The target, glutathione S-transferase 1 from the pinworm Enterobius vermicularis: MPHYKLVYFNIRALGEGIRLLFAYSGTQFEDVRISREEWPNLKPTMPFKQIPILDVDGIIIPQSAAICRYLGKQFGLVPECPIEAALVDAVFDAHKDFYTASAPYLKIVYGYIEGDKDKQLKECAIPARDKYFPGLVQFLKNADSGYLVGKKITWADIYIADHLTTIEECFPNMFDGYPKVKEFCERILEIPQLKKWIQERPKVPY

The starting binder, a 114-residue nanobody: QVQLVESGGGLVQVGGSLRLSCVVSGSVSNILMIGWYRQAPGKRREMVADIYSNGRIDYAGSVKGRFTISRDNAKKTSYLQMNNVKPEDTGVYYCRLWAAGDYWGQGTQVTVSS

Here is the predicted structure of the unmutated complex.
């Protein structure tokens, strides 16, 4: 069994879905939470000057999506069917597009930039949600399993359910008009291993 | 330039003890992490222990309770105390450093004999 070290900030954001993959599989990992004071000194060490990274016995894997795909394969959370695997990648890429489109709003709410949060909610975050969530509803309907793709849970179910629930904490009425997306997030996060992690994890703003 | 020099390796009997040292030389500030890794013949490298500037320590499950990592910041040195050694502890032990870069030492051989 490799030694896994996840290096990220003490926040959920792009790292928590990865932590939940470990929790789901019952695999031990070193959960390294870097402070903002430590980050400038660590940053030049990182392959793309970014975190999260996953260190596997001294080999650094960067990029949160790549980390999730690697762990998904290790933990049996990637479909064997190539078309289903592509659909998992597609729904995750759509999630990244939603996150990127929502960033003008999220950066203000998280305190990284100044700006008009009400304007950015209306002009960026809500339109991004309305572009993305209908697709999620269709993925859930097509799978007809409670999961986004196929009949078995995938890494994308875990990552997306966590990240949407985190964003919802600062996105008023995010699930209004989309009860199936809310139900999906709740269903995934009520899985016993994930629920246990969520109850025991450090309490952080986002 | 930053250099890591491991020492203290050698032959040790099963159940015995050995202490490894890693000295960091060169212009280094803000050391975040010092770690120990090992590689047995024909096997991939594996993490053994690491210690962070904030005092966090982690161990591989195979060595927990038997090995102790420590650091002396004044001497820029890390120690790995290996107690109750087993044949599977045989290998080359490498020091690793995170300090505005990811640095590795050349390694020191540990051989556990019965």

The site combined a helical patch of the target (Asn41, Leu42, Thr45), strand residues (Lys5, Glu30, Val32, Asp55, Ile60) and nearby loops. The nanobody met it with all three CDR loops and part of its framework. Numbering runs sequentially along each chain, without an antibody scheme. Every structure and binding outcome here was predicted by computer, and none was measured in an experiment.

The thing to know about round one, Arg56Leu, is that it was predicted to weaken binding sharply. This CDR2 arginine had only grazed the target's Glu30, Asp31 and Val32, yet the leucine variant had no reliable pose. Such faint contacts did not explain so large a drop.

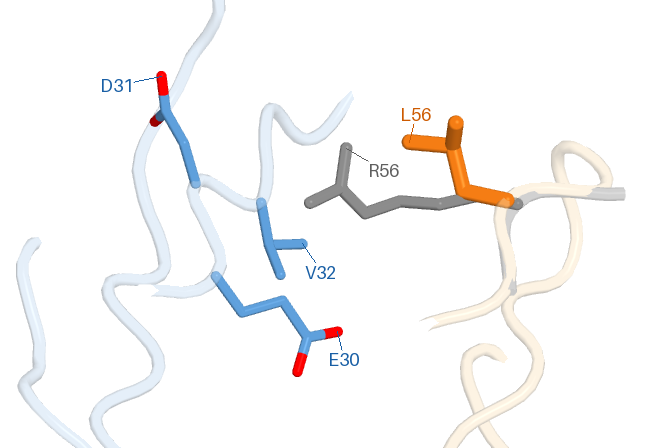
Arg56Leu laid onto the earlier pose near Glu30, Asp31 and Val32, with the old side chain gray, the new one orange and target residues blue. Here and below, any dashes link polar atoms that lie close in one sampled model; the text follows the consensus of the predictions, so the two can differ.

For Tyr52Phe + Ser53Arg + Asp58Glu, the predicted binding outlook was negative, with no trustworthy pose. Phenylalanine lacked the hydroxyl that let Tyr52 hydrogen bond to the target's Lys5. Ser53 had only brushed the target's Glu38, and glutamate at 58 preserved a negative charge that had sat near the target's Glu30. Any of these CDR2 swaps could have been responsible.

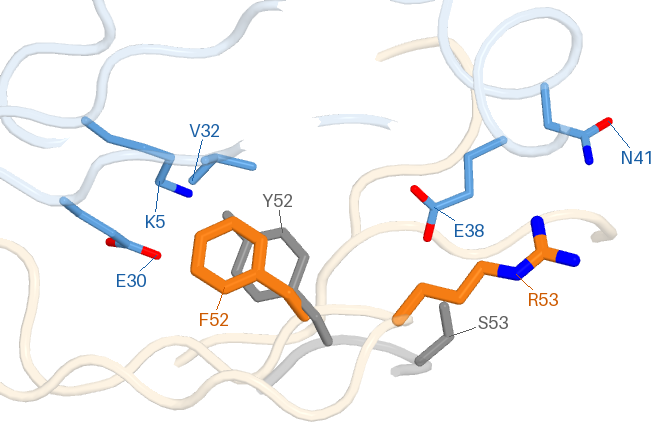
Tyr52Phe and Ser53Arg laid onto the earlier pose, with the target's Lys5, Glu30, Val32 and Glu38.

A quick pass on Ala100Tyr suggested that it would hurt binding badly. In CDR3, Ala100 had formed a backbone-to-backbone hydrogen bond with the target's Asn41. The variant could not be placed with confidence, perhaps because a large ring did not suit a loop lying so close to the helix.

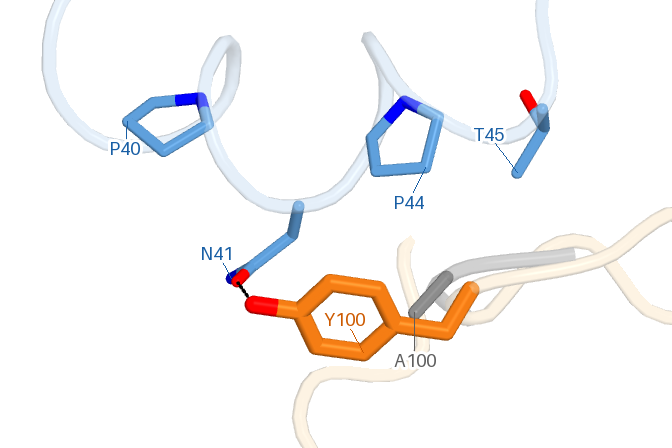
Ala100Tyr beside the target's Pro40, Asn41, Pro44 and Thr45.

Next door, Gly101Tyr was predicted to weaken the interaction greatly, leaving no dependable pose. The glycine's backbone had hydrogen bonded to the target's Thr45. Glycine fits tight spaces and adopts backbone angles that other residues resist, and either property may have mattered here.

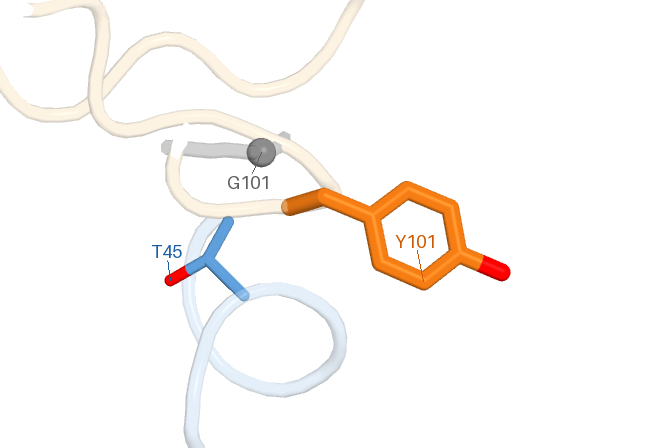
Gly101Tyr beside the target's Thr45.

Arg96Asn had a strongly negative predicted outlook. This CDR3 arginine had formed a salt bridge with the target's Asp55 and rested against its Gly58, though it also lay near the positive Lys5. Short, neutral asparagine gave no convincing pose, suggesting that arginine's reach to Asp55 was worth the nearby repulsion.

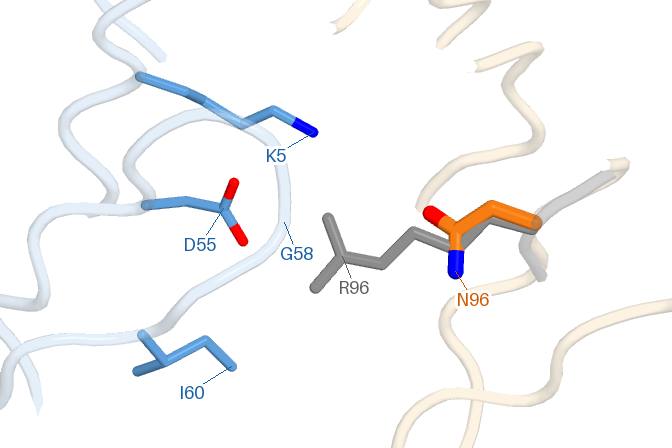
Arg96Asn laid onto the earlier pose, with the target's Lys5, Asp55, Gly58 and Ile60.

Ser53Ala + Ala99Met + Asp102Tyr seemed, in the prediction, to hurt binding severely. Ala99 had made no consistent contact, while Ser53 had skimmed the target's Glu38 and Asp102 its Thr45 and Ile60. Extra bulk in CDR3 was a possible culprit, but with weak old contacts and no reliable new pose, the cause stayed unclear.

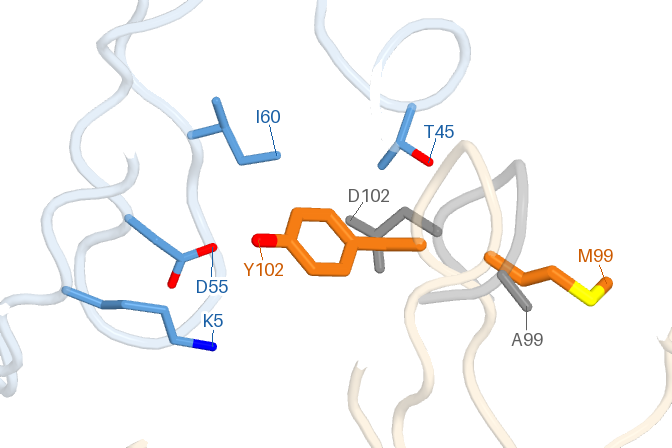
Asp102Tyr and Ala99Met laid onto the earlier pose, with the target's Lys5, Thr45, Asp55 and Ile60.

Leu32Ile was predicted to strengthen the interaction, and it became the best design so far. In CDR1, leucine had packed against the target's Leu42, and isoleucine touched both Leu42 and Asn41. Moving the side chain's branch point may have improved the fit to the helix in this design, even though the binder's Trp98 lost contact with the target's Lys5.

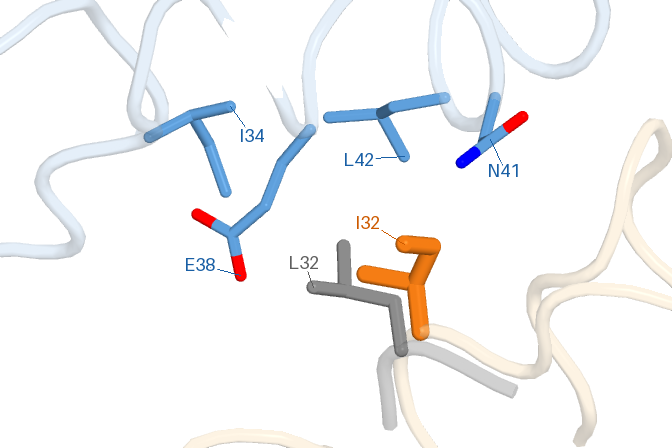
Leu32Ile among the target's Ile34, Glu38, Asn41 and Leu42.

With Ile32 carried forward, the computed outlook for Asp58Arg was very poor. The aspartate had pressed against the target's Glu30, one negative charge beside another, so reversing it looked sensible on paper. Yet no credible pose emerged. Opposite charge alone was evidently not enough, and the old contacts did not say why.

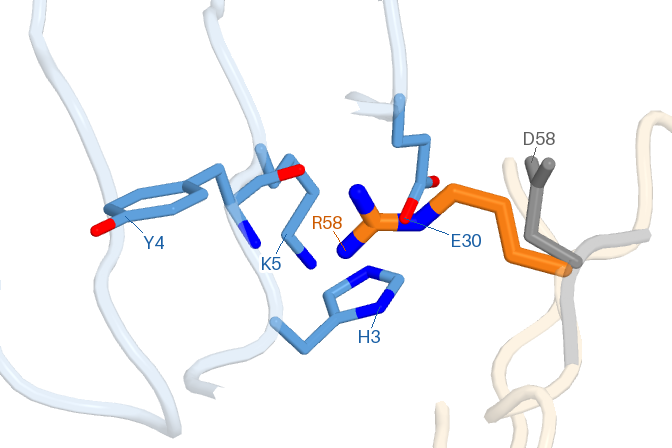
Asp58Arg laid onto the earlier pose, with the target's His3, Lys5 and Glu30.

Asp50His + Tyr52Arg + Arg96Lys looked very harmful to predicted binding and left the pose uncertain. Asp50 had formed a salt bridge with the target's Lys5, and Tyr52 had hydrogen bonded to Lys5 and Glu30. Arg96 had held the target's Asp55 and the backbone of Gly58. Lysine kept the charge at 96 but lacked arginine's broad hydrogen-bonding head. Together, the swaps probably dismantled this polar network.

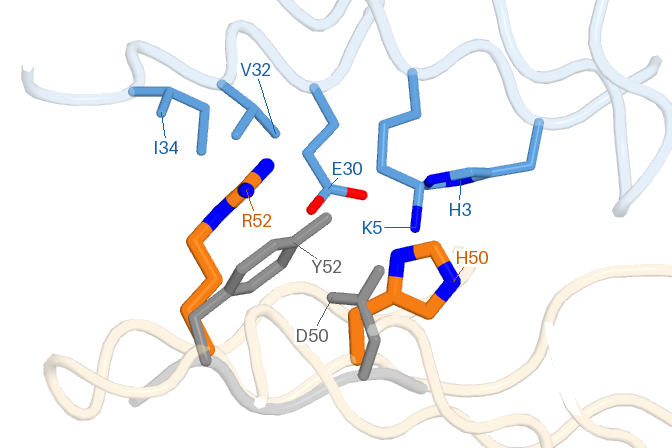
Tyr52Arg and Asp50His laid onto the earlier pose, with the target's Lys5, Glu30 and Val32.

Asn30His + Arg56Gly + Asp58Tyr was predicted to strengthen binding greatly, and all three swaps were kept. Tyr58 lay against the target's Glu30 without the aspartate's repulsion. His30 still packed against the target's Asn41 but lost asparagine's hydrogen bond to it. Arg56, which in the Ile32 design had a salt bridge to Glu30 and contacts with Asp31 and Val32, gave way to a glycine with no lasting contact.

Elsewhere, the binder's Ser53 gained a hydrogen bond to the target's Glu38, and Trp98 returned to Lys5. Relieving the charge clash may have made Arg56 dispensable, but no single swap could be credited.

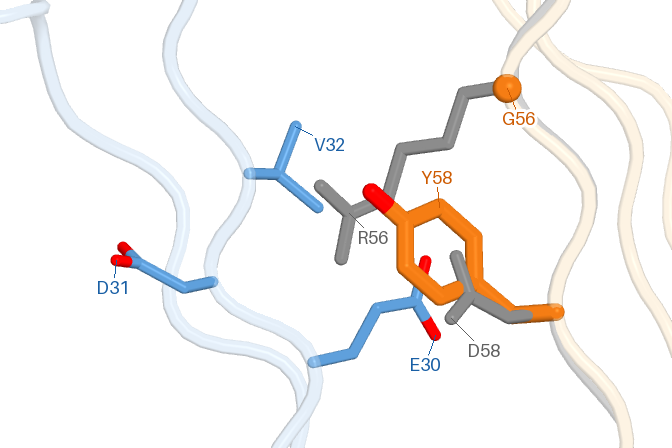
Asp58Tyr and Arg56Gly near the target's Glu30, Asp31 and Val32.

Ile32Thr + Tyr52Thr + Gly101Tyr had a much poorer predicted outlook than that new best design. Thr32 retained the target's Leu42 but let go of Glu38 and Asn41. Thr52 lost the tyrosine's hydrogen bonds to Lys5 and Glu30, and Tyr101 lost the backbone bond to Thr45. The binder's Tyr58 and Trp98 picked up some new packing, apparently too little to offset three weakened positions.

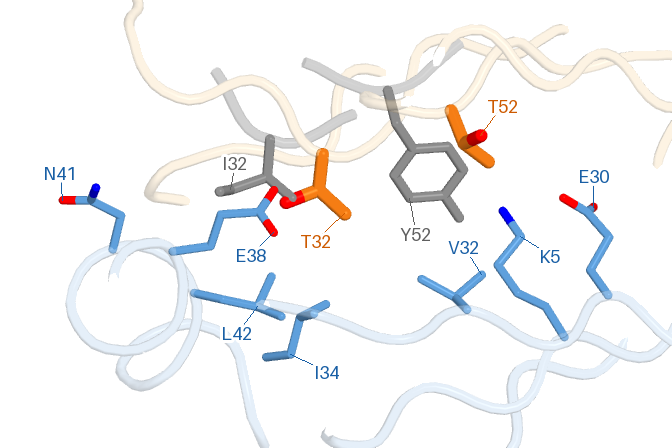
Ile32Thr and Tyr52Thr with the target's Lys5, Glu30, Val32, Glu38, Asn41 and Leu42.

A quick pass on Ile32Leu + Trp98Phe + Ala99Gly suggested better predicted binding, and this became the best design so far. The smaller Phe98 gave up the target's Lys5, Val7 and Leu42, kept Thr45 and Met46, and added Ile60. Gly99 made a backbone hydrogen bond to Thr45, which alanine had hardly reached. The restored Leu32 packed only against Leu42.

The binder's His30 gained a hydrogen bond to the target's Glu38 and contact with Leu42, while framework Tyr37 bonded to Lys5. In exchange, Tyr52, Ser53 and Arg96 lost their hydrogen bonds to Lys5, Glu38 and Gly58, respectively. A slimmer CDR3 may have let the interface settle differently, though the swaps' separate effects were unknown.

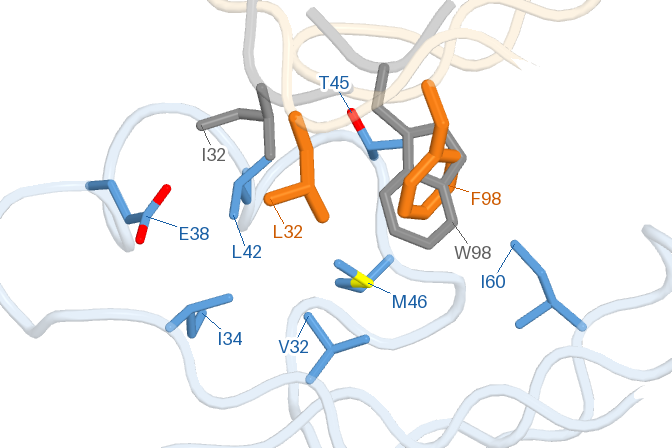
Trp98Phe and Ile32Leu with the target's Glu38, Leu42, Thr45, Met46 and Ile60.

Tyr52Glu + Tyr58Ser + Arg96Tyr was predicted to weaken the interaction drastically, with no reliable pose. Both original tyrosines had packed against the target's Glu30, and Tyr52 had also hydrogen bonded to it. The swaps removed those rings, introduced a negative charge where it could repel Glu30, and took away the positive partner of the target's Asp55. Each was a plausible cost.

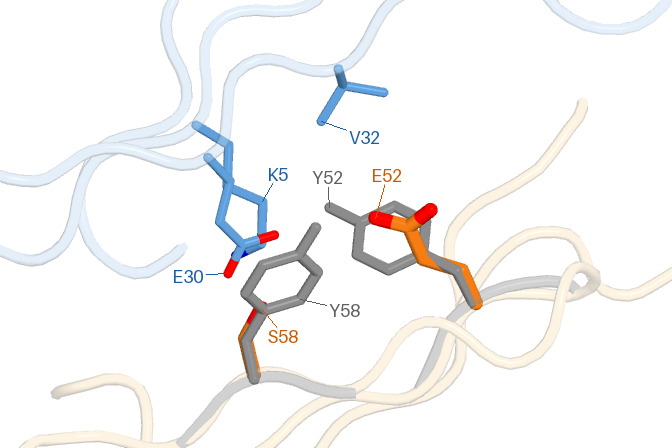
Tyr52Glu and Tyr58Ser laid onto the earlier pose, with the target's Lys5, Glu30 and Val32.

For Asp50Ser + Phe98Ile + Ala100Phe, the modelled outlook was heavily negative and the pose unresolved. Serine could not replace Asp50's salt bridge with the target's Lys5. Isoleucine removed the flat ring lying against Thr45, Met46 and Ile60. Phe100 added bulk where alanine had just skimmed the helix, echoing Ala100Tyr, although the blame could not be divided.

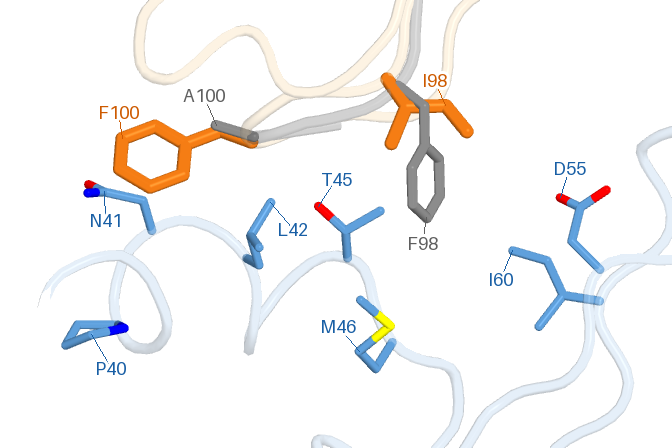
Phe98Ile and Ala100Phe laid onto the earlier pose, with the target's Asn41, Leu42, Thr45, Met46 and Ile60.

Tyr58Lys appeared to hurt predicted binding. Lysine still packed against the target's Glu30 but formed no salt bridge with it. Taken with Asp58Arg, this suggested that the position was better served by a broad, neutral ring than by a flexible positive side chain.

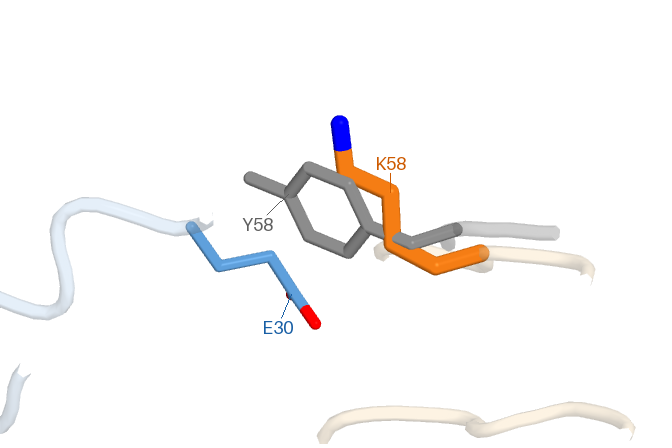
Tyr58Lys beside the target's Glu30.

The thing to know about Asp50Glu is that it was expected to weaken binding despite preserving the charge. The salt bridge to the target's Lys5 survived, as did the repulsion from Glu30, but the packing against Lys5 disappeared. The binder's Tyr37 also lost its hydrogen bond to Lys5 and its contact with the target's Gly58. One extra carbon seemed enough to disturb the neighborhood.

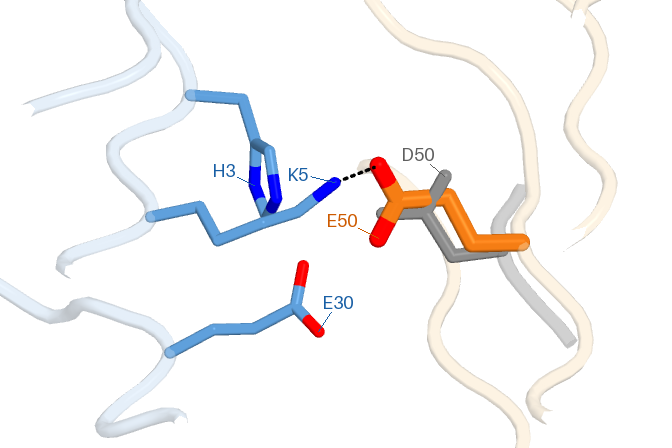
Asp50Glu with the target's His3, Lys5 and Glu30.

Ser29Arg + Tyr52Leu + Arg96Tyr had a deeply unfavorable predicted outlook and no dependable pose. Ser29, in CDR1, had only brushed the target's Asn41. Leucine could not reproduce Tyr52's hydrogen bond to Glu30, and tyrosine at 96 could not form a salt bridge with Asp55. Those two losses seemed the likelier causes, though neither was isolated.

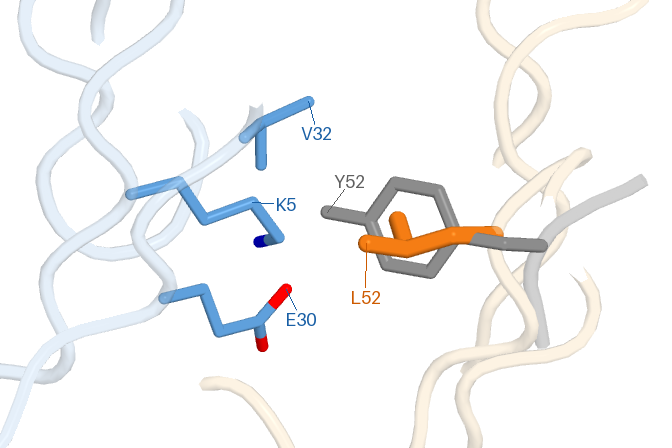
Tyr52Leu laid onto the earlier pose, with the target's Lys5, Glu30 and Val32.

A quick pass on Gly101Asp pointed to much weaker predicted binding. The backbone hydrogen bond to the target's Thr45 remained, and the binder's Ala100 even gained one, so the contacts did not explain the drop. With tyrosine also faring poorly here, the loop may have depended on glycine's small size or flexibility.

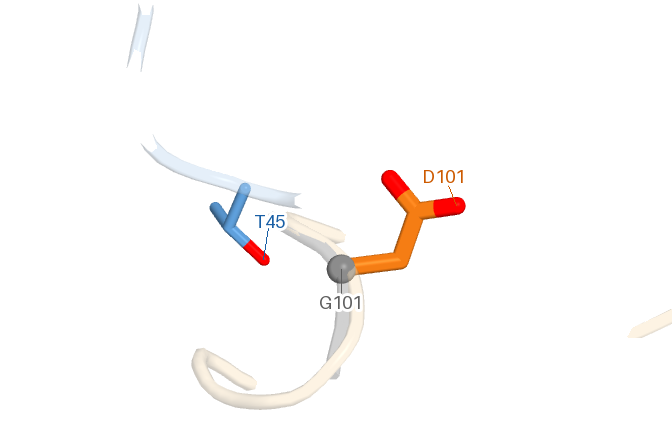
Gly101Asp beside the target's Thr45.

The best design overall came from round twelve. It carried Asn30His + Arg56Gly + Asp58Tyr + Trp98Phe + Ala99Gly, with position 32 back at leucine. It was predicted to bind far better than the start, with a confidently modelled interface.

Its sequence: QVQLVESGGGLVQVGGSLRLSCVVSGSVSHILMIGWYRQAPGKRREMVADIYSNGGIYYAGSVKGRFTISRDNAKKTSYLQMNNVKPEDTGVYYCRLFGAGDYWGQGTQVTVSS

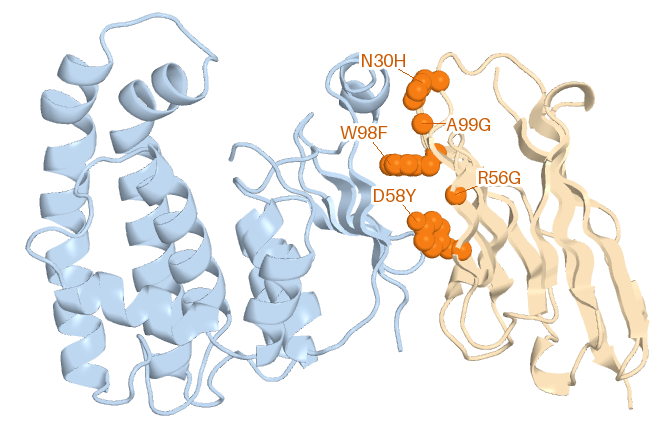
The final complex, with the target pale blue, the binder pale orange and side chains that differ from the start as orange spheres.

Along this target's strands, the predictions favored precisely sized polar partners: the binder's short Asp50 for Lys5, Arg96 for Asp55, and Tyr52 for Glu30 and Val32, with neutral, aromatic Tyr58 also covering Glu30. Framework Tyr37, Met47 and Trp104 were never varied, and they held the loop at the target's Asp57 and Gly58.

At the helix, the predictions favored a compact CDR3, with Phe98 against the target's Thr45, Met46 and Ile60, a small Ala100, and glycines at 99 and 101 offering their backbones to Thr45. From CDR1, His30 engaged Glu38 and Asn41, and leucine or isoleucine at 32 covered Leu42. Several of these residues arrived in groups, so their individual worth remained uncertain. The changes to avoid, by the same predictions, were bulk at 100, replacing Gly101, a charge at 58, lengthening Asp50, and giving up Tyr52 or Arg96.